Changing a nanobody against a cyanobacterial calcium-binding protein

The target, a calcium-binding protein from Cyanobacteriota, or possibly one domain of it: MLDGSTGSDTLRGGKGNDTIIGGDGDDFLFGEGGDDSSIGGNGVDRFLLSTNSGIDTILDFEVDKDLLVLGSGLTFSQVAIVQDSGATLIRIAQTGEILANLGGVSANSIGSANFGSTLL

The starting nanobody: QVQLQESGGGSVQAGGSLRLSCVASGSTISGFLMDWYRQAPGKQRELVAGIARSSVIFYGDFVKGRFTISRDNAKNTVYLQMDSLKPEDTAVYYCAAWSFPGGRVTGAYWGHGTQVTVSS

Predicted complex (target, then binder):
Amino acid sequence: MLDGSTGSDTLRGGKGNDTIIGGDGDDFLFGEGGDDSSIGGNGVDRFLLSTNSGIDTILDFEVDKDLLVLGSGLTFSQVAIVQDSGATLIRIAQTGEILANLGGVSANSIGSANFGSTLL
Amino acid sequence: QVQLQESGGGSVQAGGSLRLSCVASGSTISGFLMDWYRQAPGKQRELVAGIARSSVIFYGDFVKGRFTISRDNAKNTVYLQMDSLKPEDTAVYYCAAWSFPGGRVTGAYWGHGTQVTVSS
Repeated sequence: MLDGSTGSDTLRGGKGNDTIIGGDGDDFLFGEGGDDSSIGGNGVDRFLLSTNSGIDTILDFEVDKDLLVLGSGLTFSQVAIVQDSGATLIRIAQTGEILANLGGVSANSIGSANFGSTLL
Repeated sequence: QVQLQESGGGSVQAGGSLRLSCVASGSTISGFLMDWYRQAPGKQRELVAGIARSSVIFYGDFVKGRFTISRDNAKNTVYLQMDSLKPEDTAVYYCAAWSFPGGRVTGAYWGHGTQVTVSS
């Protein structure tokens, strides 16, 4: 488990199935390898989605604040946004790879505005 | 906990049709995101079609209206109707089931595949 507590943090899960908690502040969450669970917490949080990095379950994605960041050279046009029961899946349209599962989020609320840039 | 068996593959001339079936045992398919994938020799596996637990349907761009995914929960079966087949549709077609227990993706269960060969 990684926990940023307060302040704007950069959190990296590394390999394995991790739990990552941003806490307060504007956080940058890198699930990396494995199937990770992420909680952004308060603030404007950014969740990096990358190919071959497992599936990130984002439990509290805030549609009006948080951003998904596409790594691995992916563009928004290459992802599919799919309603699956009470959650939204972000998957690569061509390969079907599931990058993220946004719990409690309607697919209709996600569009290009919900994707941000990779920042250093 | 779910076993998948594809059938319905075979040889057909270009312009022809095939219907693939994926029969599940061990669990009901209504609890899964059900996908069809295909893989030709030397190529990356690609998503053909999927049907979410919400019954939302999606298709790979190459399908262009030629294929139709459906499911019959009473028969615990997912179908892929393939019309207007082209030689480039030649591949092994796989059925896959994705589960989301507790909102977390636990990977996919895969069938053994069925060969589709389309001759010009």

The site spanned several of the target's strands and the loops beside them. It mixed hydrophobic residues (Ile55, Val82, Leu89, Ile98) with charged and polar ones (Asp35, Gln83, Asp84, Arg91, Asn101). Residues are numbered sequentially along each chain, without an antibody numbering scheme. Every structure and outcome here was computed, with each effect coming from a comparison of predicted interfaces and none from measurement.

Round 1. F100A shortened the binder's Phe100, a CDR3 residue that rested on the target's Leu89. The change was predicted to be harmful, and the starting design remained the running best. No reliable binding arrangement emerged. A methyl group probably could not cover the leucine as the ring had.

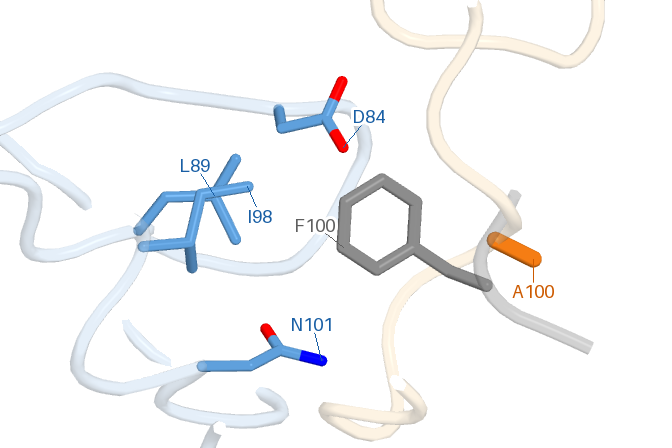
F100A overlaid on the earlier pose near target Asp84, Leu89, Ile98 and Asn101, with the old side chain gray, the new one orange and target residues blue. Throughout, dashed lines are the polar contacts of just the one model drawn; the text goes by what most predictions agree on, which may be fewer bonds.

Round 2. R53F+G103A altered two loops. In the binder's CDR2, Arg53 held target Asp84 through a salt bridge, packing and a backbone hydrogen bond, while Gly103 in CDR3 hydrogen-bonded through its backbone to target Asn101. The pair scored below the running best and was dropped. The model could not place it confidently. Phenylalanine cannot form a salt bridge, a plausible cost, though the alanine may also have contributed.

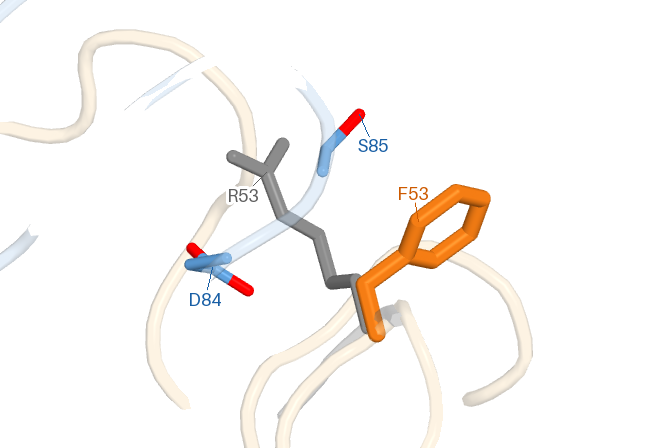
R53F superimposed on the earlier pose beside target Asp84 and Ser85.

Round 3. S54R+F58W enlarged two CDR2 residues. The binder's Ser54 hydrogen-bonded to the backbone of target Gln83 and touched Asp84, and its Phe58 lay against target Val82 and Arg91. Together the changes were expected to reduce affinity, so neither was kept. The pose was uncertain, and crowding at either position is only a guess.

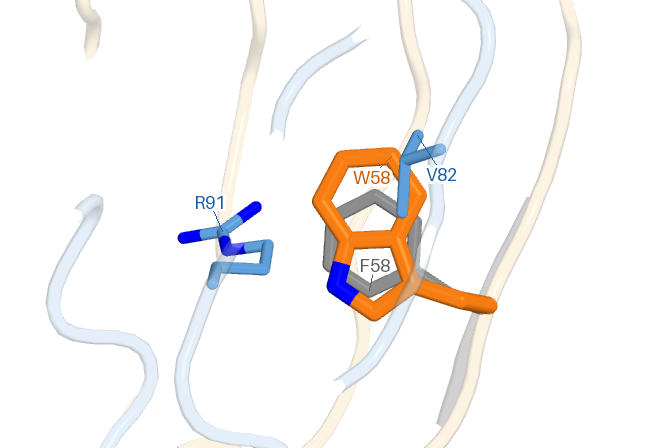
F58W with target Val82 and Arg91.

Round 4. S54T+R104F added a methyl group to the binder's Ser54, the partner of target Gln83, and replaced Arg104 in CDR3. That arginine lay against target Asp35 and Asp36, hydrogen-bonding to the Asp35 backbone and to Ser37. The variant scored below the running best and was set aside. It had no dependable pose. An aromatic ring seems a poor match for this acidic, polar patch, but its effect could not be separated from the threonine's.

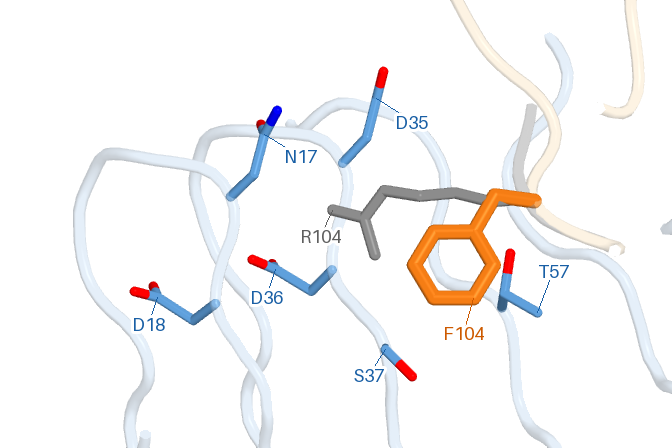
R104F near target Asp35, Asp36 and Ser37.

Round 5. L33T+R104E changed the binder's Leu33 in CDR1, which only grazed target Leu89, Arg91 and Ile98, and reversed the charge of its Arg104 beside target Asp35 and Asp36. The prediction was that this would be harmful, and the starting design stayed. Again no clear pose formed. Glutamate could have been repelled by the aspartates, and threonine offered less hydrophobic surface than leucine.

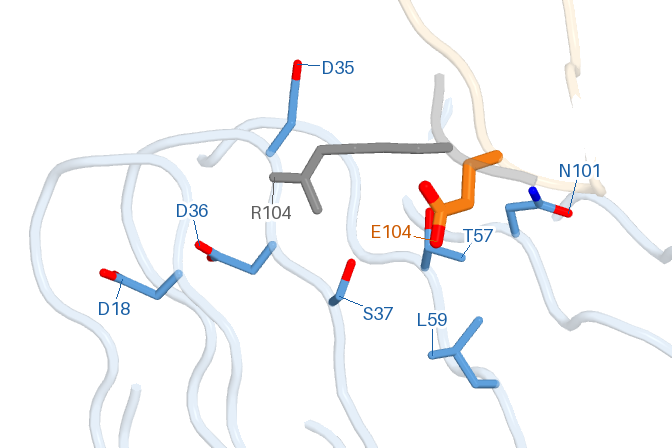
R104E overlaid on the earlier pose among target Asp35, Asp36 and Ser37.

Round 6. L33V+S54T put beta-branched side chains at the binder's Leu33, on the fringe of target Leu89 and Ile98, and at Ser54, next to the target's Gln83 backbone. The combination was expected to reduce affinity and was discarded. Without a trustworthy pose, the contacts could not explain why such conservative changes cost anything.

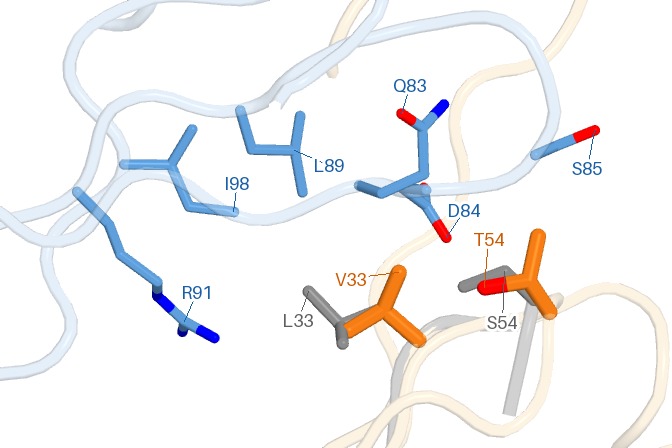
S54T and L33V superimposed on the earlier pose, with target Gln83, Asp84, Leu89 and Ile98.

Round 7. V56S+G103K replaced the binder's Val56, which brushed target Gln83 from CDR2, and Gly103, whose backbone bonded to target Asn101. This pair scored above the starting design and became the running best. Ser56 still only brushed Gln83. Lys103 packed against target Leu59, although the Asn101 bond was absent in this model and the binder's Arg104 stopped packing on target Asp36. The lysine's long chain may have added useful surface, and serine may have suited the polar surroundings, but neither was tested alone.

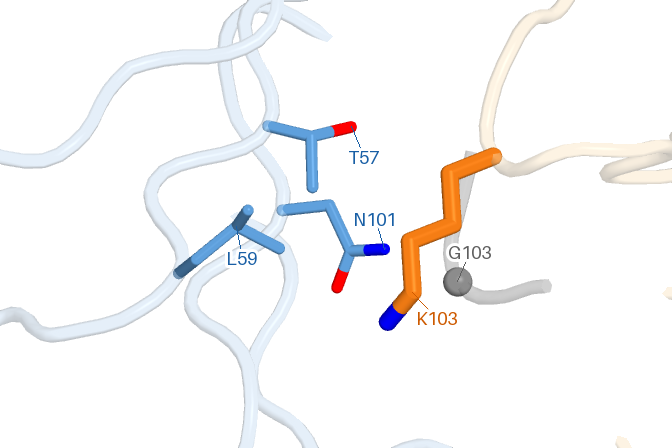
G103K with target Thr57, Leu59 and Asn101.

Round 8. A52E+F58L returned to CDR2, where the binder's Ala52 sat against target Asp84 and its Phe58 now packed only on Val82. The changes were predicted to be harmful and were not carried forward. Leu58 contacted target Ala80 and Val82. Glu52 packed on target Val82 and Asp84 and formed a salt bridge with Arg91, but it also brought its negative charge close to Asp84. That repulsion may have outweighed the new bridge.

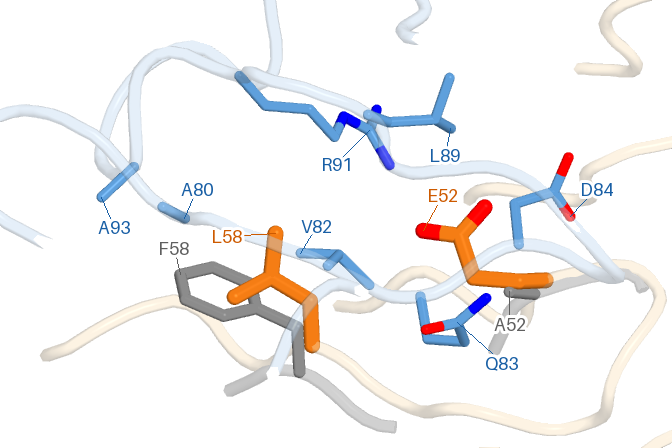
A52E and F58L near target Ala80, Val82, Asp84 and Arg91.

Round 9. R53E reversed the charge of the binder's Arg53, the salt-bridge partner of target Asp84. It scored far below the running best and was rejected. The model found no convincing pose. This single change most likely turned an attraction into a repulsion, making it the clearest evidence that Asp84 favored a positive neighbor.

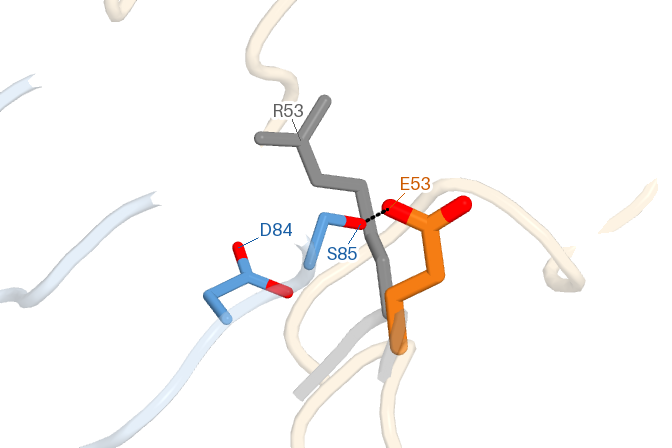
R53E beside target Asp84 and Ser85.

Round 10. F32L+A52S changed the binder's Phe32, a CDR1 residue with no lasting target contact, and Ala52, which touched target Asp84. The pair was expected to enhance affinity and took over as the running best. Leu32 likewise made no consistent contact, while Ser52 kept the Asp84 packing and added a hydrogen bond to the target's Gln83 backbone. Elsewhere, the binder's Tyr37 gained packing on target Gly96, its Ser54 bonded to the target's Ser85 backbone, and its Phe100 reached Asp84. A small, neutral hydroxyl plausibly fitted where glutamate had not, though an indirect effect of Leu32 remained possible.

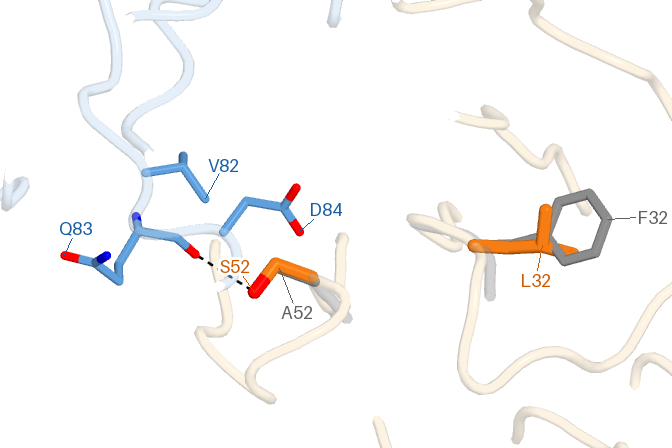
A52S and F32L, with target Val82, Gln83 and Asp84.

Round 11. D35E+F100K lengthened the binder's Asp35 in CDR1, which formed a salt bridge with target Arg91, and replaced Phe100, which lay on target Asp84 and Leu89. This was predicted to be very harmful, and both changes were dropped. No pose was credible. Glutamate kept the charge but may have misplaced it, while lysine lacked the flat hydrophobic face that had covered Leu89.

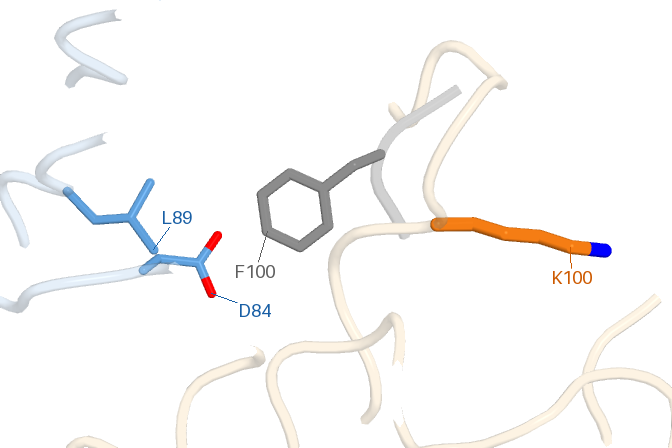
F100K overlaid on the earlier pose next to target Asp84 and Leu89.

Round 12. F58L came alone this time, in a design where the binder's Phe58 no longer touched the target consistently. It was predicted to be helpful and joined the running best. Leu58 packed against target Ala80 and Val82, apparently fitting this small hydrophobic patch better than the rigid ring. The same contacts had appeared in round 8, which points to Glu52 as the problem there, although the rest of the design had since changed.

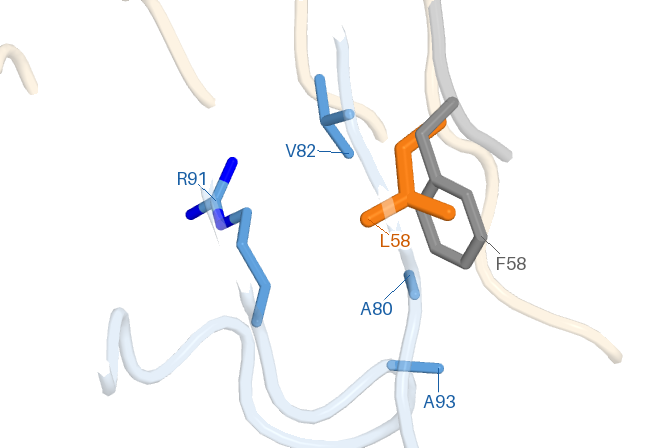
F58L near target Ala80, Val82, Arg91 and Ala93.

Round 13. D35Y put an aromatic ring in place of the binder's Asp35, the salt-bridge partner of target Arg91. The change was expected to reduce affinity sharply and was not kept. The model could not settle on a pose. Tyrosine removed the charge and added bulk, and together with round 11 this suggested a need for a side chain that was both acidic and short.

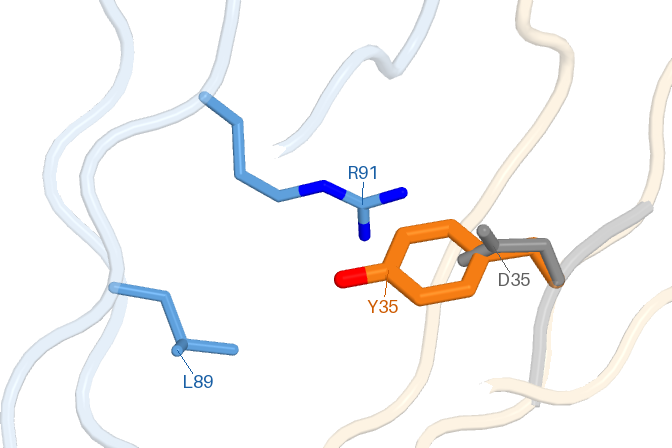
D35Y superimposed on the earlier pose beside target Leu89 and Arg91.

Round 14. R53Q+F100N placed neutral amides at the binder's Arg53, paired with target Asp84, and Phe100, packed on target Asp84 and Leu89. The variant scored far below the running best and was discarded. Gln53 still hydrogen-bonded to Asp84 and packed on it, but without a salt bridge, and Asn100 found no steady partner. The binder also lost Ser54's bond to target Gln83 and the contacts of Lys103 and Val105 with target Asn101. Hydrogen bonds apparently could not make up for losing both the charge and the ring.

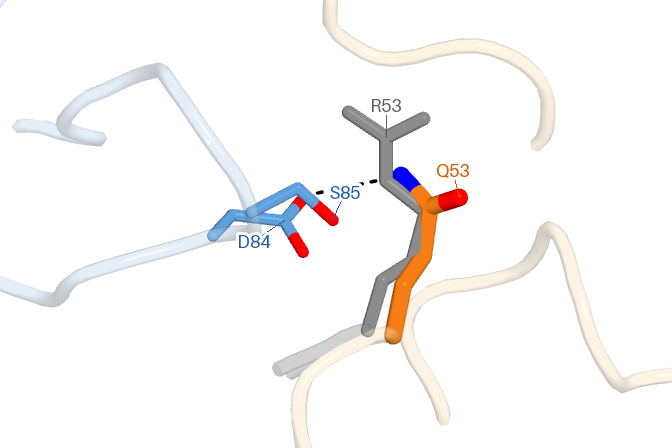
R53Q with target Asp84 and Ser85.

Round 15. W98T+K103G shrank two CDR3 residues. The binder's Trp98 covered target Ile55 and Ile98, and the backbone of its Lys103 by now bonded to target Asn101. The pair was predicted to be harmful, leaving the running best unchanged. Thr98 made no lasting contact, and Gly103 bonded through its backbone to target Thr57 instead. The binder's Leu33 and Phe100 gained packing on target Ile98, but Phe100 lost target Asp84 and Val105 lost Asn101. Those neighbors probably replaced only part of the tryptophan's surface, and removing the lysine may have added to the cost.

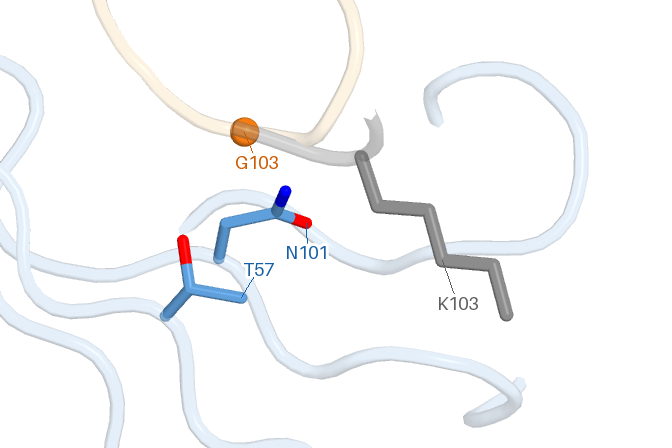
K103G near target Thr57 and Asn101.

Round 16. S54T+W98T changed the binder's Ser54, bonded to the backbone of target Gln83 and Ser85, and Trp98, which lay across target Ile55 and Ile98. It scored below the running best and was not adopted. Thr54 kept both bonds and added packing on Ser85, whereas Thr98 only skimmed Ile98. The binder's Leu33 and Lys103 gained packing on target Leu89 and Leu59 respectively, but Phe100 lost Asp84, and Lys103 and Val105 lost Asn101. The missing tryptophan was the likelier cause, though every variant containing S54T had also scored lower.

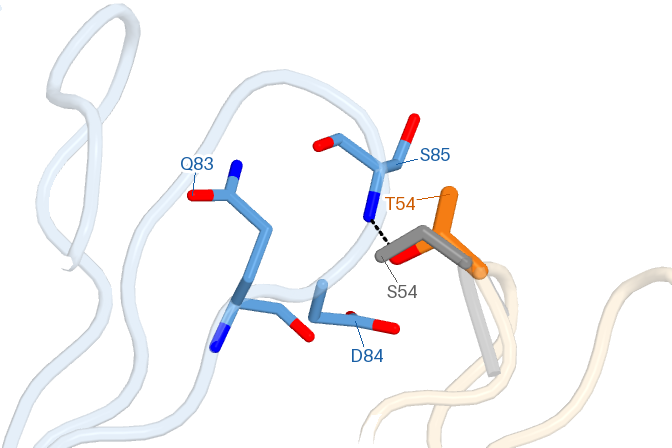
S54T with target Gln83, Asp84 and Ser85.

The best design overall came from round 12 and carried F32L+A52S+V56S+F58L+G103K: QVQLQESGGGSVQAGGSLRLSCVASGSTISGLLMDWYRQAPGKQRELVAGISRSSSILYGDFVKGRFTISRDNAKNTVYLQMDSLKPEDTAVYYCAAWSFPGKRVTGAYWGHGTQVTVSS

It scored far above the starting nanobody, with a predicted interface of moderate confidence.

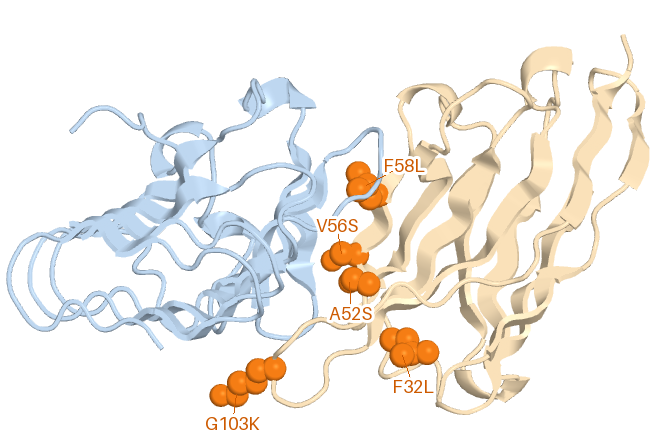
The final complex, with the target pale blue, the binder pale orange and the side chains that differ from the start as orange spheres.

Against this target, the predictions favored two charge pairs: the binder's Arg53 with target Asp84, and its short Asp35 with target Arg91. They favored small hydroxyl side chains in CDR2, where Ser52, Ser54 and Ser56 all ended up hydrogen-bonded to the target's Gln83 backbone. The binder's framework contributed too, with Tyr37 bonding to target Arg91 and Leu47 pairing backbone to backbone with target Gln94, though neither was varied.

For the hydrophobic patches, the favored binder residues were Phe100 on target Leu89, Trp98 on target Ile55 and Ile98, and Leu58 on target Ala80 and Val82. Lys103 and Val105 held the edge at target Asn101. The predictions argued against negative charge near target Asp84, a larger residue at binder position 35, and small or polar replacements for the two CDR3 rings. That advice is firmest for binder positions 35, 53, 58 and 100, where a change was tested on its own.